# Substitutions in a helical minibinder against a mannose-6-phosphate isomerase type II domain

The starting design was a 78-residue minibinder that laid helices 1 and 3 across the β-strands of its target, a mannose-6-phosphate isomerase type II C-terminal domain-containing protein from Candidatus Doudnabacteria. All structures and binding effects described here were computed, not measured.

Target sequence: MGSMGGEPIIQSKPWGGEVWVVVQEKYAMKHIVVEASKRFSLQKHTKKEETWYIVSGSPIIVLGEKKFQAKKGDVIHVSPGTAHRMEAGSSDVEFFEVSTGFDDLWDITRLEDDYGR

Starting binder sequence: QTEEEEKLFGKTPANFELTMAIFAYNLSLEEFQKLAKEAKQRALNKARKLGSPEEVKEAEKAMDIVIKYMESIARRRQ

The interface was largely hydrophobic. Along binder helix 1, P13 met target V75, L18 met target T51 and V98, A21 met target F96, and I22 met target Y53. Binder E17, Y25 and N26 formed hydrogen bonds to target Y27, E94 and Y53, respectively. On helix 3, binder I65, V66 and M70 covered a patch containing target V22, M29 and F96, while binder Y69 hydrogen-bonded to target H31. Binder R77 lay near another positive charge, target K72.

Each mutant was made from, and compared with, the best design so far, called the template.

## Y25W

Predicted binding after Y25W was worse than that of the template, and the starting design was retained. The tyrosine had rested against target V55 and F96 and hydrogen-bonded to target E94. Tryptophan touched all of these without making the hydrogen bond, and binder Y69 lost contact with target F96. The larger indole ring may have fitted this site poorly.

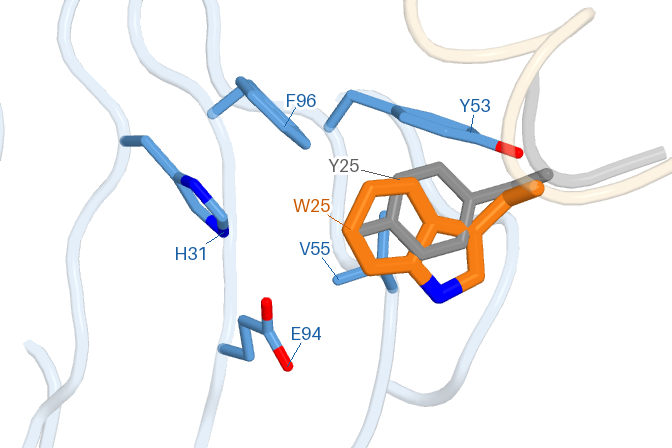
Y25W is shown near target Y53, V55, E94 and F96, with the old side chain in gray, the new one in orange and target residues in blue. Throughout, dashed lines are the polar contacts of just the one model drawn; only those that persist from model to model count as bonds in the text.

## I22L/I65S

Benchmarked against the template, the I22L/I65S mutant ranked lower for predicted binding and was discarded. Leucine preserved the contact of binder position 22 with target Y53. Binder I65 had lain against target G5 and V22, whereas serine only grazed target V21 and V22. Binder N26 also lost its hydrogen bond to target Y53, and binder P13 left target V75. A small polar residue facing valines was a plausible liability, although the two substitutions were not separated.

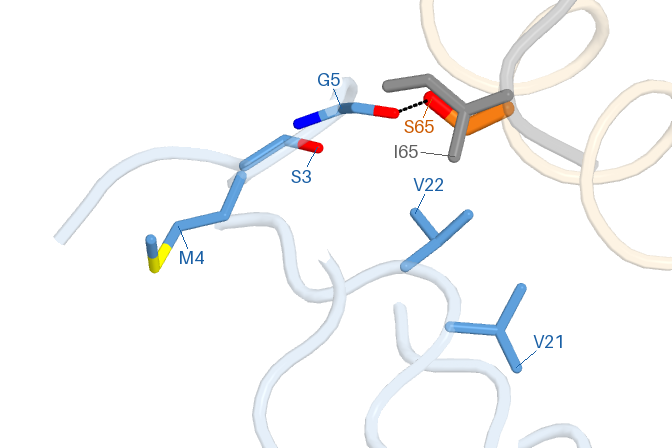
I65S is shown beside target G5, V21 and V22.

## V66F

The binder bearing V66F was predicted to stick to the target far worse than the template, which stayed unchanged. Valine had contacted target V22 and M29; phenylalanine contacted target V21 and M29. Binder P13 parted from target V75, and binder Y69 from target F96. Losses on both helices suggested that the rigid aromatic ring disturbed the seating of the binder.

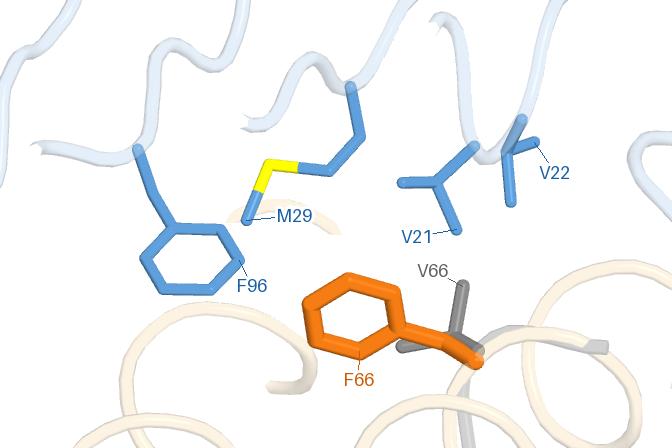
V66F is shown with target V21, V22, M29 and F96.

## Y69R

The binder with Y69R underperformed the template by a wide margin in predicted binding and was set aside. Tyrosine had nestled among target P8, V19, V21, H31 and F96, with a hydrogen bond to the histidine. The mutant could not be placed reliably on the target, so its contacts were unknown. Exchanging an aromatic ring for a charge in such nonpolar surroundings probably carried a heavy desolvation cost.

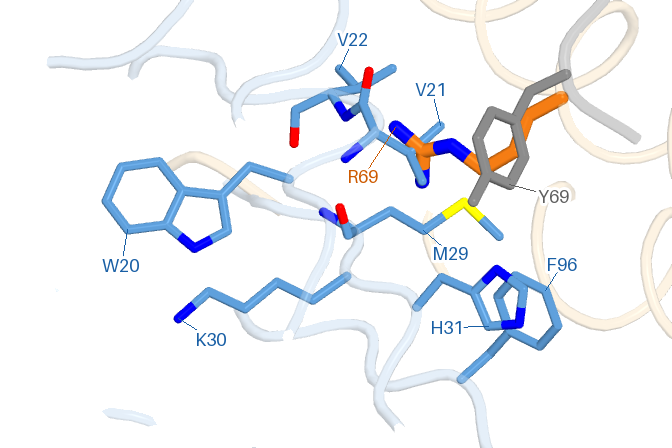
Y69R is superimposed on the earlier design's pose, near target V21, M29, H31 and F96.

## E17Q/Y25I

With E17Q/Y25I, the modelled interaction was reinforced, and this mutant became the template. At binder position 17, glutamine still touched target M29 but gave up the glutamate's contact and hydrogen bond with target Y27. At position 25, isoleucine kept target V55 and exchanged target E94 and F96 for Y53.

Elsewhere, binder P13 switched from target V75 to Y27, binder E6 reached target K26, and binder E3 formed a salt bridge with target K47. A compact aliphatic residue may have let helix 1 settle more favorably, but neither substitution could be credited alone. The hydrogen bond to target E94 and the contact of binder Y69 with target F96 disappeared here as in Y25W, so neither appeared essential.

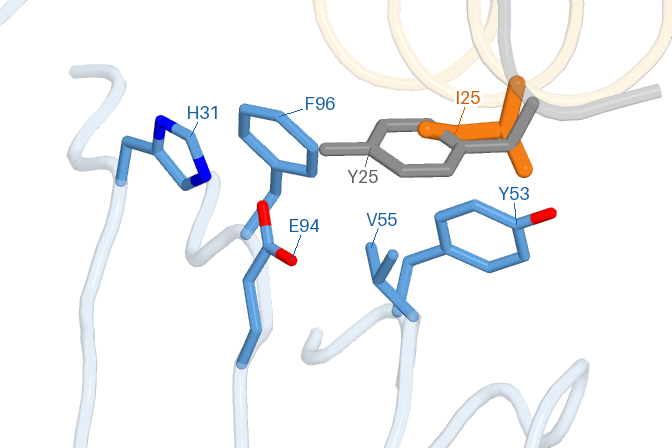
Y25I is shown among target Y53, V55, E94 and F96.

## E58R

Computed binding after E58R was on par with that of the template, and the substitution was not kept. The glutamate on binder helix 3 had only brushed target Y27, and arginine made similarly faint contact with target Q24 and Y27. Binder Q17 replaced L18 against target V98, and binder E3 lost its salt bridge. The site seemed too peripheral for charge reversal to matter.

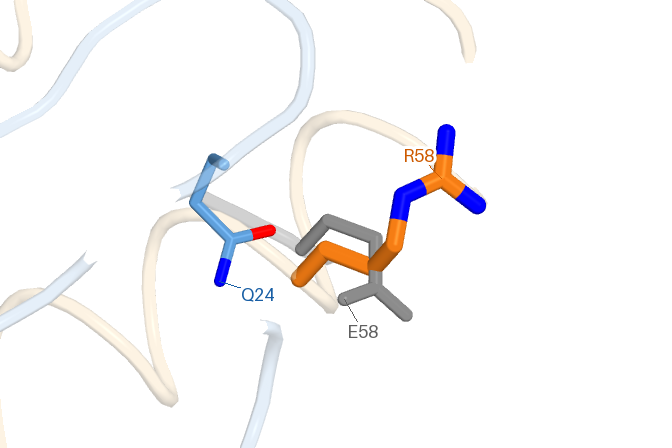
E58R is shown next to target Q24.

## E6I

Set against the template, the E6I mutant ranked about equally for predicted binding and was not adopted. Glutamate had leaned on target K26, while isoleucine found no lasting partner. Target V98 again passed from binder L18 to Q17. The contact made by binder E6 therefore appeared dispensable.

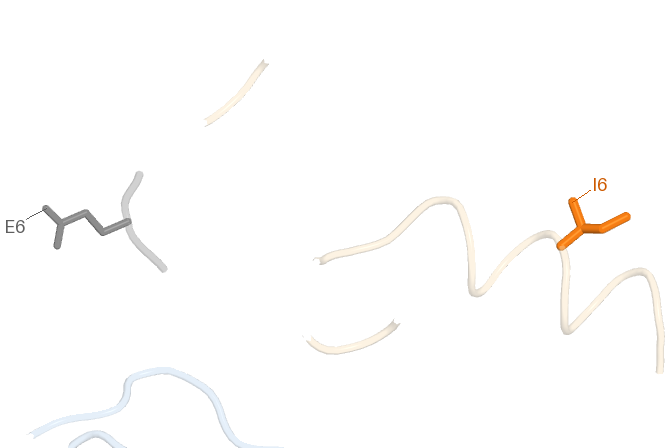
E6I is shown with the old binder superimposed on the new pose and no target residue near enough to draw.

## Q17S/I65V

The binder bearing Q17S/I65V was expected to hold the target about as well as the template, which was retained. Serine, like glutamine, touched target M29. Binder V65 met target G6, V21 and V22, where isoleucine had met only V22. Binder A14 gained target Y27, and binder V66 lost target V22. Together with the earlier serine mutant, this suggested that binder position 65 could shrink a little if it stayed hydrophobic.

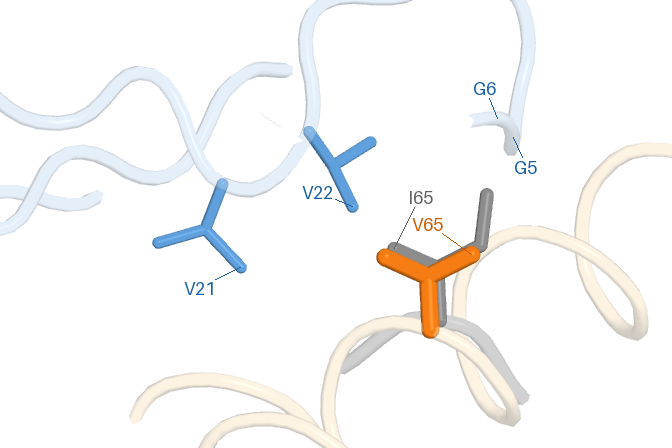
I65V is shown beside target G5, G6, V21 and V22.

## P13V

The binder with P13V was predicted to outbind the template and took its place, carrying E17Q/Y25I along. Both proline and valine lay against target Y27. Binder M70 gained contact with target M29, while the salt bridge between binder E3 and target K47 was lost. Valine restores a backbone NH and removes the constraint of the proline ring, which may have improved the fit of helix 1, though the contacts alone did not establish a cause.

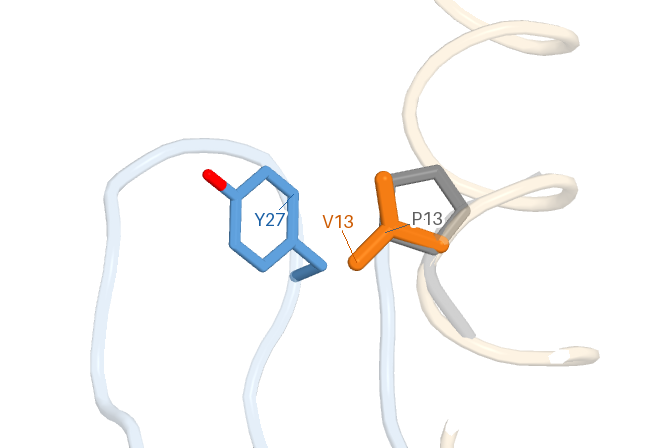
P13V is shown with target Y27.

## Q17M/E30P

Q17M/E30P left the predicted interaction essentially undisturbed, and neither substitution was carried forward. Methionine extended the reach of binder position 17 from target M29 to Y27 and A28 as well. Binder position 30, in helix 2, made no persistent target contact as either residue. The wider contact brought no net benefit, although an offsetting cost of proline in a helix could not be excluded.

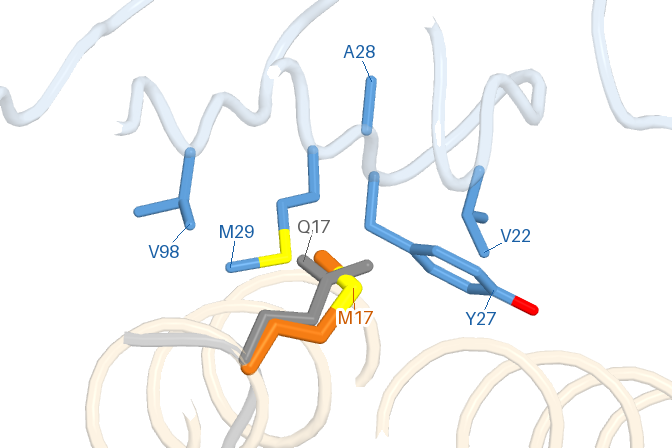
Q17M is shown near target Y27, A28 and M29.

## V13I/A21V

Predicted binding after V13I/A21V was comparable to that of the template, which remained in place. Isoleucine preserved the contact with target Y27. Binder V21 added target Y53 to the alanine's contact with target F96, and binder Y69 regained F96, but binder L18 lost target Y53. The extra bulk seemed to redistribute packing without improving it.

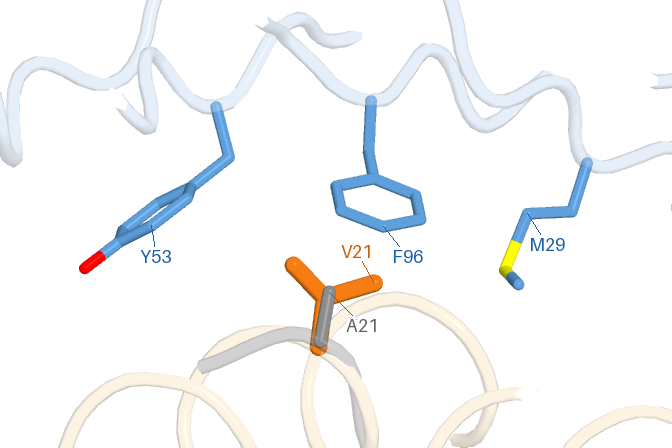
A21V is shown with target M29, Y53 and F96.

## A14V/I73V

Benchmarked against the template, the A14V/I73V mutant ranked about level for computed binding and was not kept. Binder A14 had skimmed target Y27, V98, S99 and T100, and valine made firm contact with them all. Binder position 73 remained at the fringe of target H31. Binder Q17 also gained target V98, and binder I25 gained target F96. The contacts did not explain why this fuller packing went unrewarded.

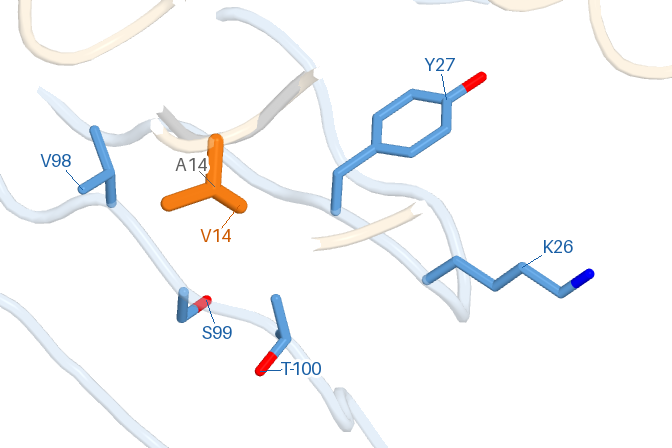
A14V is shown among target Y27, V98, S99 and T100.

## I73A

The binder bearing I73A was predicted to stick about as well as the template, so the template stood. Alanine gave up the isoleucine's glancing contact with target H31. Binder R77 left the like charge of target K72 and paired with target E94, while binder L18 lost target Y53 and binder M70 lost target M29. Better electrostatics may have been balanced by poorer packing.

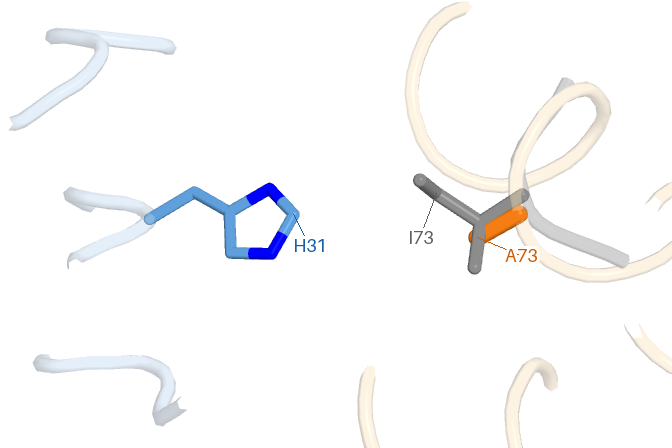
I73A is shown next to target H31.

## E6D/V66L

The binder with E6D/V66L roughly matched the template in predicted binding and was not adopted. Aspartate stayed against target K26 and added a salt bridge to it. Leucine kept target M29 and traded target V22 for V21, which binder I65 relinquished. Binder L18 moved from target Y53 and V98 to T51, as binder Q17 and I25 gained target V98 and F96, respectively. Phenylalanine at binder position 66 had touched the same partners as leucine, so size and rigidity probably explained their different fates.

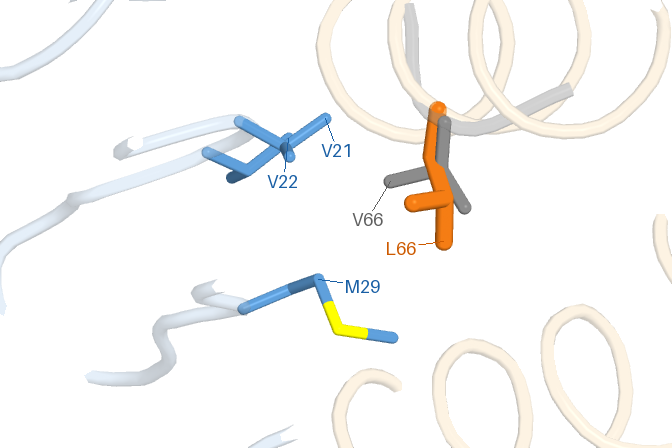
V66L is shown with target V21, V22 and M29.

## E6K

After E6K, the modelled interaction was about as strong as before, and the template kept its glutamate. Lysine rested against target K26 just as glutamate had, and no other contacts changed. Tolerance of either charge suggested that water largely screened this site.

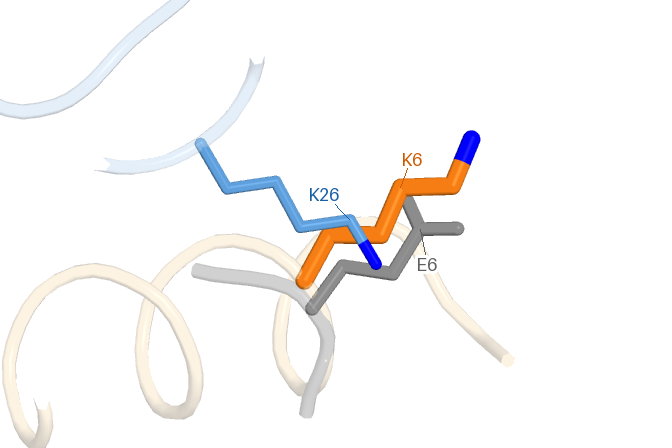
E6K is shown beside target K26.

## Q17V

Expected binding after Q17V was on par with that of the template, and glutamine was retained. Valine kept target M29 and added target V98, while binder L18 exchanged target Y53 for T51. As in the methionine mutant, more nonpolar contact at binder position 17 brought no evident advantage.

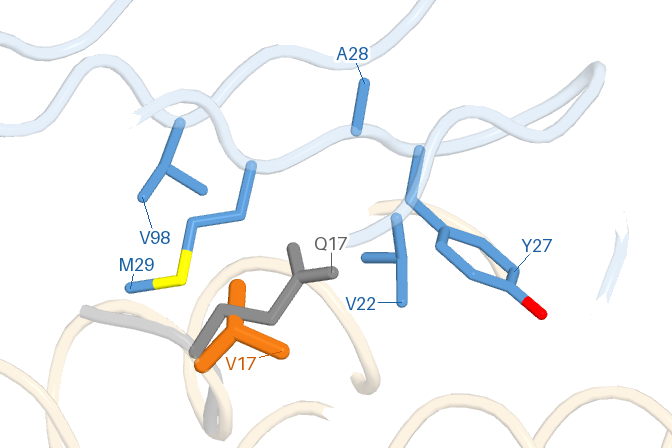
Q17V is shown near target Y27, M29 and V98.

## E58A

Compared with the template, the E58A mutant ranked about equally for predicted binding and was not carried forward. Alanine, like glutamate, lay just within reach of target Y27. Acidic, basic and small neutral residues had thus performed alike at binder position 58, implying that its side chain contributed little.

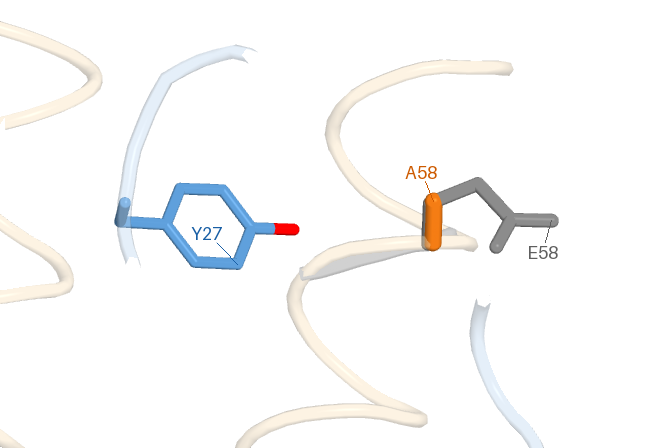
E58A is shown with target Y27.

## The final design: P13V/E17Q/Y25I

The best design overall combined P13V, E17Q and Y25I. Its predicted binding was far better than that of the starting design, and its interface was modelled with confidence.

Final binder sequence: QTEEEEKLFGKTVANFQLTMAIFAINLSLEEFQKLAKEAKQRALNKARKLGSPEEVKEAEKAMDIVIKYMESIARRRQ

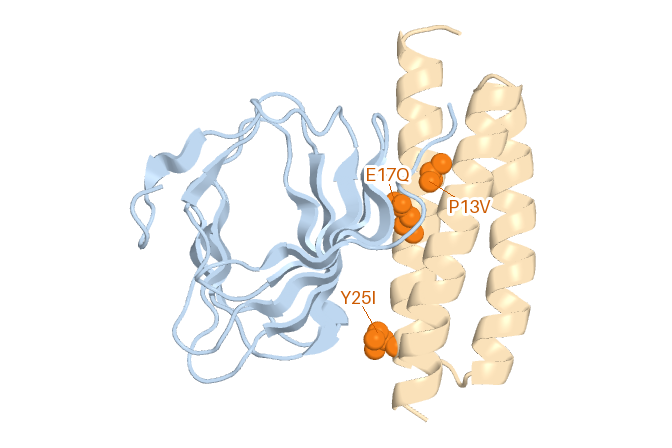
The final complex is shown with the target in pale blue, the binder in pale orange and the side chains of P13V, E17Q and Y25I as orange spheres.

## What the target wants from a binder

The predictions favored two helices presenting closely fitted hydrophobic side chains to the target's strands. On helix 3, they favored tyrosine at binder position 69, set against target P8, V19 and V21 and hydrogen-bonded to target H31. Binder positions 65 and 66 suited medium-sized aliphatic residues over target V21, V22 and M29, with binder M70 covering target M29 and F96.

On helix 1, the predictions favored a β-branched residue at binder position 13 against target Y27, valine being the only gain traced to a single substitution. They also favored binder I25 against target Y53 and V55, introduced together with Q17. Binder L18, A21, I22 and N26 completed this face around target Y53, F96 and V98, though their individual contributions were not isolated. Binder position 17 accepted varied uncharged residues, and positions 6, 58 and 73 tolerated every replacement tried.

The predictions argued most strongly against arginine at binder position 69 and phenylalanine at 66, and also against tryptophan at 25 and the I22L/I65S pair. Extra contacts and peripheral salt bridges did not reliably improve predicted binding, which seemed to depend more on the shape of the hydrophobic face.